Editing a minibinder against a hemerythrin-like domain-containing protein

The target is a hemerythrin-like domain-containing protein from Thermomonosporaceae.

Target sequence: MGAFATRPREVICHTLVRAPHDAFRRDLDRLAAAAAAGKGGRPHVRAGWDNLKEQIRLHHDLEDAVLWPRAARADGGPAGRAVLAQMHAEHARIGPLAGRVDAAIRAIGGRDGAERTGDLAAAVRELREALEAHLRHEEMSAVPLAEAVLGPGDWRAVAEEAGGRWGAGASLFVPWVVDGIAPVERSRFLMALPAPVRERNRVMWEPRYRKRRLWSL

Starting binder: MTPLEKEAYEFAKKNLDKFEKENDDNGDYAEAILGLFFLPAALGDDDDDEEEEEFVKDMLDWFKKVFGK

A model of the two together, with the target as the first chain:
Amino acid sequence: MGAFATRPREVICHTLVRAPHDAFRRDLDRLAAAAAAGKGGRPHVRAGWDNLKEQIRLHHDLEDAVLWPRAARADGGPAGRAVLAQMHAEHARIGPLAGRVDAAIRAIGGRDGAERTGDLAAAVRELREALEAHLRHEEMSAVPLAEAVLGPGDWRAVAEEAGGRWGAGASLFVPWVVDGIAPVERSRFLMALPAPVRERNRVMWEPRYRKRRLWSL
Amino acid sequence: MTPLEKEAYEFAKKNLDKFEKENDDNGDYAEAILGLFFLPAALGDDDDDEEEEEFVKDMLDWFKKVFGK
């Protein structure tokens, strides 16, 4: 790593926060397109949604349990604590909206109802709007604060907690993040990872992920 | 957690202690810290145990290379 390399805290934060945010946007676009095409009931669309819902839950739980509490303690100021409290409140709003999407998808899958397609599209639109507003707020306010105030011990604690929460699902995380993204973004993400992780992803995780055909119509 | 996975995890944590203790933001710790996230990836129920063990061994060897030199 040269003298002009990106700071380690920025690399970790990109891997664990910013890149997953882009994956959320990508998958919600896929879901919205499937819903608009009347294909929200397809098994591979449901499988894509199941993964996205779980990744959102894990991501927000990690932030609420470790990332934001550590940032609030390190900042020590009332304005920083207020922004981080807003992140927690925004997460609490998103959970129910994801639940509405989940219920709408189950309603389609259990019955041939063309009229349930409109319910899914409406639920997806609400979730997309709320999540996009939240992600932009977080990226503009909370993420830069965390990058500024957290040190190596804090980022170690975040990574350890993420490992515990994702468990075996960490092998889905890498192929999920890089699925269908631009080559420069793929390279940026993968080159931050330990070499054995990159190699395992190349030979096993990504090929296995592709066989699941998430989002196929 | 398998014994090998525990060994890899504890080796990495012990050697990252320097950065945490000194709050050394100038060290190249990102890749090693991210390694802690991915160690549990070997825990799939439907995975071949030999391939999982190989991944954990590769991670331990990688940590040793990064910290043992």

All structures and binding outcomes here are computed predictions, not laboratory measurements.

1. With binder edits L34→S, A41→D and W62→L, predicted association with the target deteriorates sharply. Serine gives up leucine's hold on target I12, T15 and L16. Aspartate finds no lasting partner where alanine meets target A170, S171 and W205, and the shorter L62 keeps target P194 but loses P196. Lost nonpolar contact is the likely cost, though no single edit can be blamed. The starting binder remains the incumbent, the best design so far.

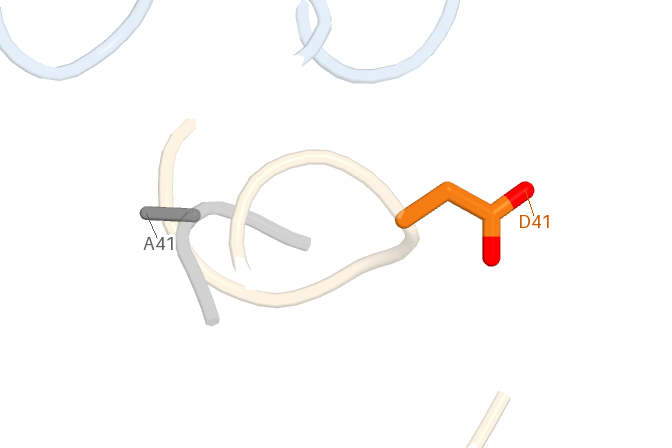
A41→D, with the old binder laid onto the new pose, the old side chain gray and the new one orange; target residues, blue in other close-ups, are too distant to draw. These views use one predicted model apiece and draw its polar contacts as dashes; the text goes by what most predictions agree on, which may be fewer bonds.

2. F19→R, L43→K and M59→R together are predicted to be highly unfavorable for binding. Binder positions 19 and 43 have little or no target contact in either form. M59, however, lies against target P194, P196 and V197, whereas arginine only grazes P196. A charged group probably suits this nonpolar patch poorly.

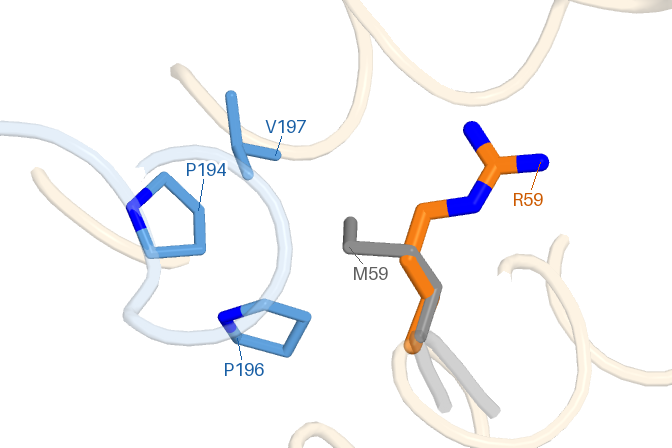
M59→R beside target P194, P196 and V197.

3. Were the binder to take on L16→M, F37→H and L43→V, the expected result would be weaker binding. Binder positions 16 and 43 keep their contacts. Histidine retains target A162, W166 and F173 but loses target L16, G163 and A170. That loss may contribute, but these contacts alone do not establish the cause.

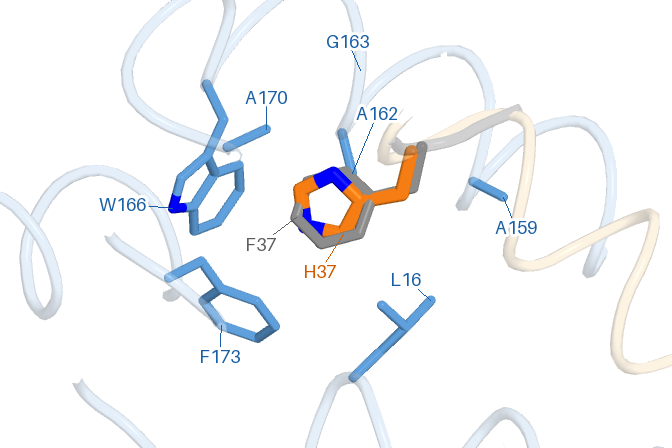
F37→H among target L16, A162, G163, W166, A170 and F173.

4. F37→V, A41→P and L43→Y — predicted call: no real difference. Valine reaches a smaller patch, target A159, A162 and W166. Proline trades alanine's partners for target G164, and tyrosine makes no lasting contact. An aromatic ring at binder position 37 thus appears dispensable, although a new hydrogen bond from binder Y9 to target E160 may compensate. The incumbent stays.

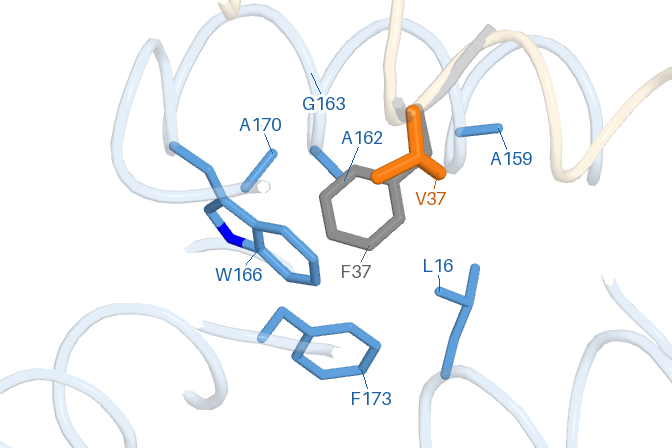
F37→V among target A159, A162, W166 and F173.

5. The variant with D24→S, I33→V and A41→L is predicted to bind about as strongly as the incumbent. Serine settles against target P152, while valine keeps target I12 and R156 but loses P152 and W155. Leucine meets target A168 and W205, so binder position 41 seems to have room for a larger nonpolar group. Gains and losses may cancel, and nothing is carried forward.

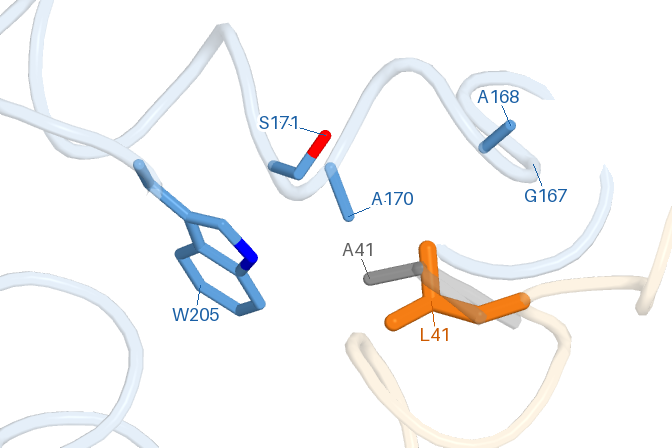
A41→L near target A168, A170, S171 and W205.

6. With N23→H, E31→Q and F55→D, modelled association deteriorates greatly. Histidine stays clear of the interface, and glutamine adds hydrogen bonds to the target backbone at M191 and L193. Aspartate forms a salt bridge with target R200 but abandons P196, V197 and W205, which phenylalanine covers. The new polar bonds, which must compete with water, apparently cannot repay that lost cover.

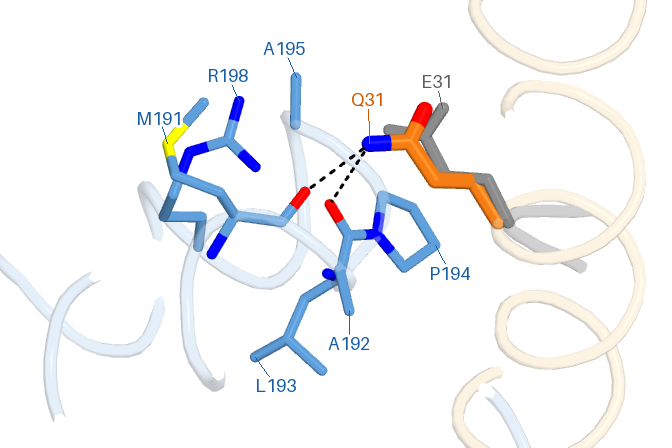
E31→Q beside target M191, A192, L193 and P194.

7. E20→Y, E31→D and E52→D are, as a set, neutral for predicted binding. Tyrosine rests on target P152 and forfeits glutamate's salt bridge to target R156. Binder position 31 shifts from target L193 to P194, and binder D52 gains a salt bridge to target R200. One ion pair may offset the other, and the incumbent stands.

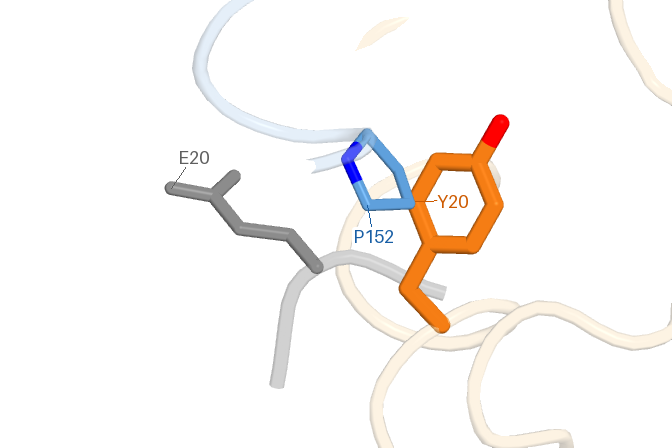
E20→Y beside target P152, with the old binder laid onto the new pose.

8. Were the binder to take on L43→I, G44→A and F55→D, the predicted result would be a large loss of binding. The first two edits only adjust contact around target A168. Aspartate again pairs with target R200 while leaving P196, V197 and W205. F55→D is the only edit shared with design 6, which makes the missing ring the leading suspect.

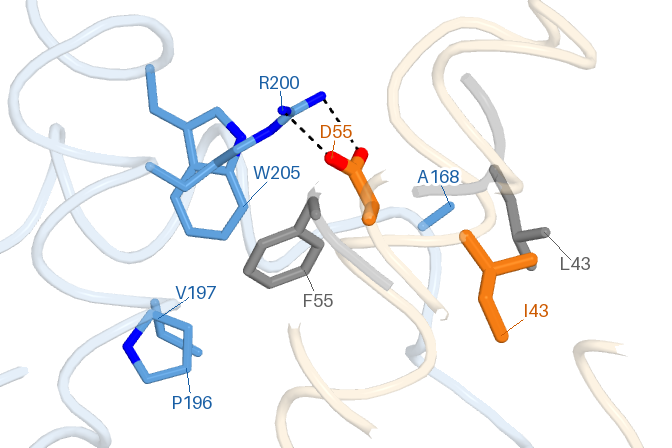
F55→D and L43→I with target A168, P196, V197, R200 and W205.

9. Y29→W, I33→V and P40→K — predicted call: better. Tryptophan keeps target P8, I12 and P152 and adds W155, while valine retains only target I12. Lysine extends along target E160, G163 and G164, and E160 gains a hydrogen bond from binder Y9 and a salt bridge from binder K13. Since I33→V also appears in the neutral design 5, the larger ring or the positive charge near target E160 is the likelier benefit. All three edits enter the new incumbent.

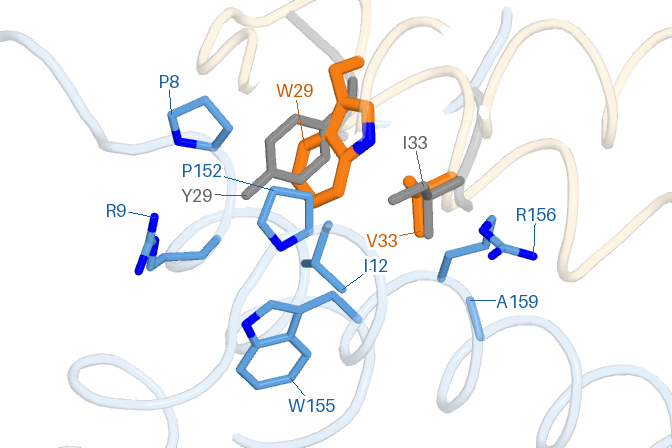
Y29→W and I33→V among target P8, I12, P152, W155 and R156.

10. The variant with K40→Y, E51→N and W62→F is expected to bind less strongly than the incumbent. Tyrosine and phenylalanine keep their predecessors' neighbors, but asparagine loses target M204 and a salt bridge to target R208. The bridge from binder K13 to target E160 also disappears. Poorer charge pairing is a plausible explanation.

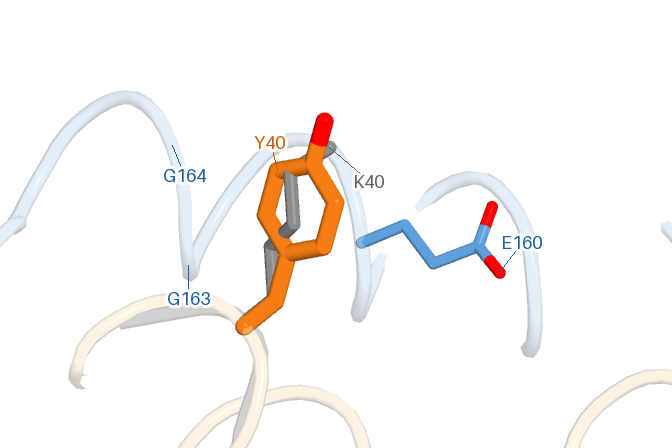
K40→Y beside target E160, G163 and G164.

11. With A41→H, E54→K and F55→D, computed association falls steeply. Histidine keeps target G167 but loses G163, and binder position 54 gives up only a glancing contact with target R200. Aspartate once more bridges to R200 at the expense of target P196 and V197. The same large loss with different companion edits strengthens the case for binder F55.

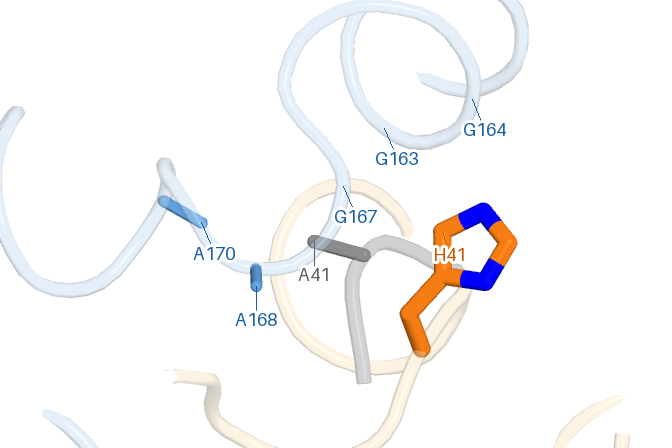
A41→H near target G163, G164, G167 and A168.

12. D25→A, F37→R and E54→D together are predicted to be neutral for binding. Alanine gains target P152, and binder position 54 remains marginal. Arginine lies along target A159, G163 and F173 but loses A162 and W166. Its aliphatic stem may partly replace the ring. With valine also tolerated here, ring loss alone is an unlikely explanation for design 3. The incumbent is unchanged.

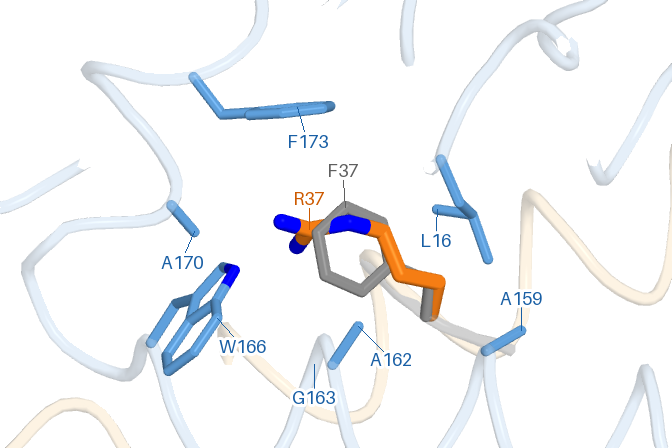
F37→R among target A159, A162, G163, W166 and F173.

13. Were the binder to take on D24→S, G27→M and E52→T, the modelled result would be improved binding. Glycine, early in the binder's second helix, only brushes target P8, whereas methionine spreads across target T6, R7, P8 and V11. Serine gains target P152, and threonine drops a faint contact with target R200. D24→S also appears in the neutral design 5, so methionine's added coverage is the likeliest benefit, though it is not tested alone. All three edits join the incumbent.

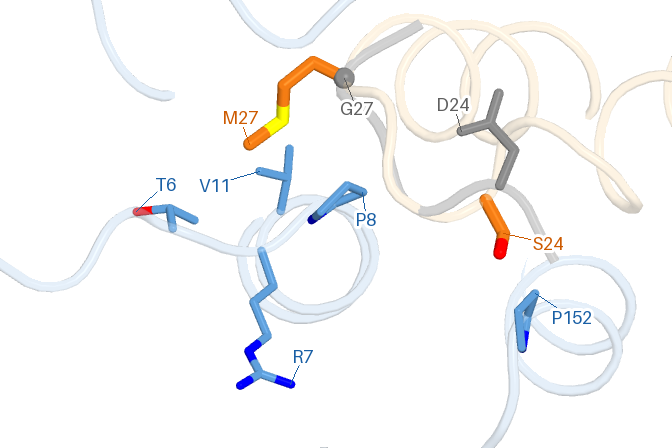
G27→M and D24→S with target T6, R7, P8, V11 and P152.

14. L16→Q, G35→Y and L36→T — predicted call: much worse. Glutamine still meets target R156, and tyrosine, like glycine, only skims target P194. Threonine exchanges target R156 for A159, while binder Y9 and K13 lose contacts with target E160, including the salt bridge. These shifts hardly explain so large a drop. Two polar replacements and a bulky ring might also disturb the binder's own helix packing.

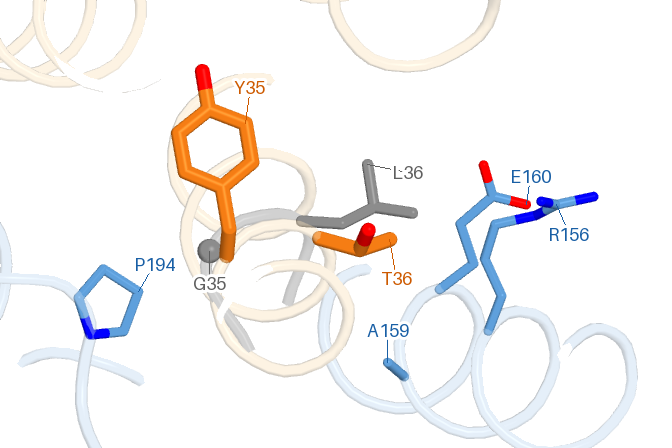
L36→T and G35→Y with target R156, A159, E160 and P194.

15. The variant with L16→G, L34→F and F38→P is predicted to bind far less strongly than the incumbent. Binder F34 reaches a broader patch, including target F173, F189 and L193, but leaves target I12. Glycine nearly loses target R156. Proline keeps only a trace of binder F38's contact with target A170, V174, V197 and W205. Glycine and proline both tend to destabilize helices, which may compound the lost contacts.

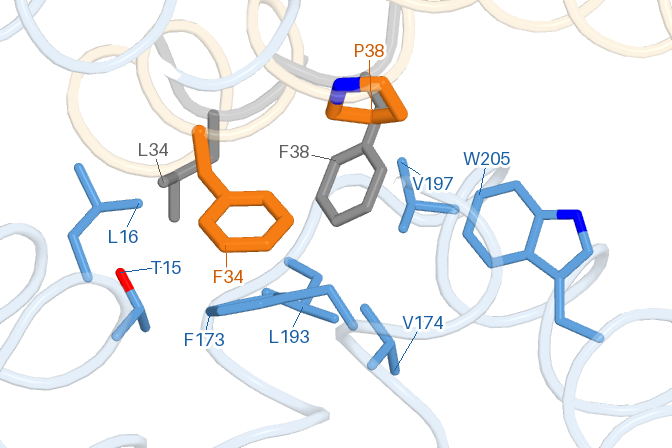
L34→F and F38→P among target T15, F173, V174, L193, V197 and W205.

16. With W29→F, A30→K and V33→I, predicted association deteriorates. Lysine adds target V11, and isoleucine trades target R156 for W155. Phenylalanine, however, holds none of tryptophan's partners, target P8, R9, I12 and P152. The smaller ring may fit less well, or its enlarged neighbors may displace it.

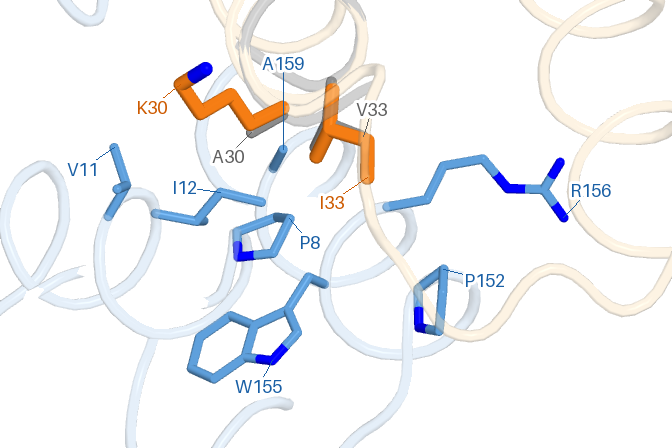
V33→I and A30→K near target P8, V11, I12, W155 and R156.

17. D25→V, E31→P and D45→R together are unfavorable for predicted binding. Valine gains target P152 and arginine settles on target A168, but proline loosens glutamate's contact with target L193 and P194. Binder E20 also loses its hydrogen bond to the backbone of target G153. Proline lacks a backbone amide hydrogen and may distort the binder's second helix. The incumbent stays.

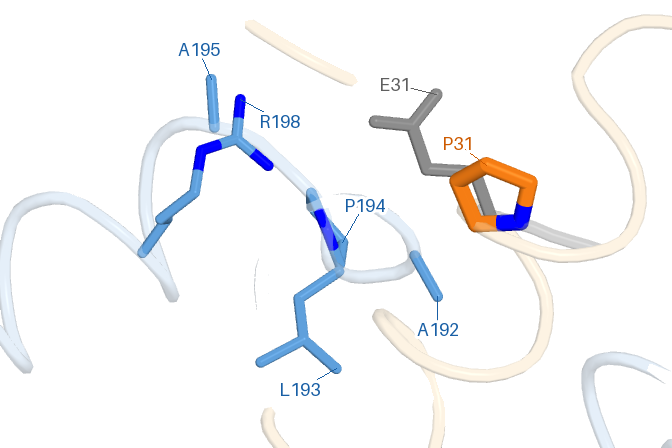
E31→P beside target A192, L193 and P194.

Design 13 is the best overall and is predicted to bind far better than the start. It carries Y29→W, I33→V and P40→K from design 9, plus D24→S, G27→M and E52→T.

Final binder: MTPLEKEAYEFAKKNLDKFEKENSDNMDWAEAVLGLFFLKAALGDDDDDEETEEFVKDMLDWFKKVFGK

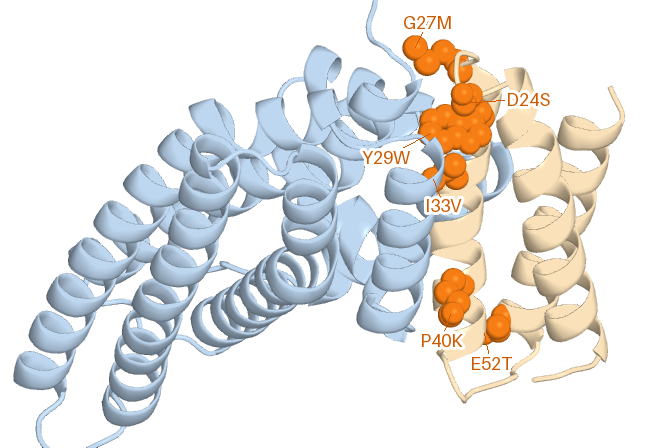
The final complex, with the target pale blue, the binder pale orange and side chains that differ from the start as orange spheres.

The predictions favor a binder that covers this target's nonpolar patches, although every edit comes in a group and individual roles remain inferences. On the binder's second helix, they favor a long side chain at 27 and a large aromatic at 29, together covering target P8, V11, I12 and P152. They also favor keeping binder L34 against target I12 and T15, and binder F38 against target V174, V197 and W205. On the third helix, bulky nonpolar F55, M59 and W62 cover the target's P194, P196 and V197 patch, with the strongest evidence for F55.

Around this core, the predictions favor complementary charge: acidic binder D17 and E20 facing target R156, basic binder K13 and K40 facing target E160, and binder E51 facing target R208. Binder position 37 accepts valine or arginine despite its central location, and 41 accepts leucine or proline. The changes to avoid are charged residues at binder positions 55 and 59, smaller side chains at 29, 34 and 62, replacement of binder L16 or L36, and proline at 31 or 38. In these models, a new salt bridge to target R200 does not make up for uncovering the nonpolar surface beside it.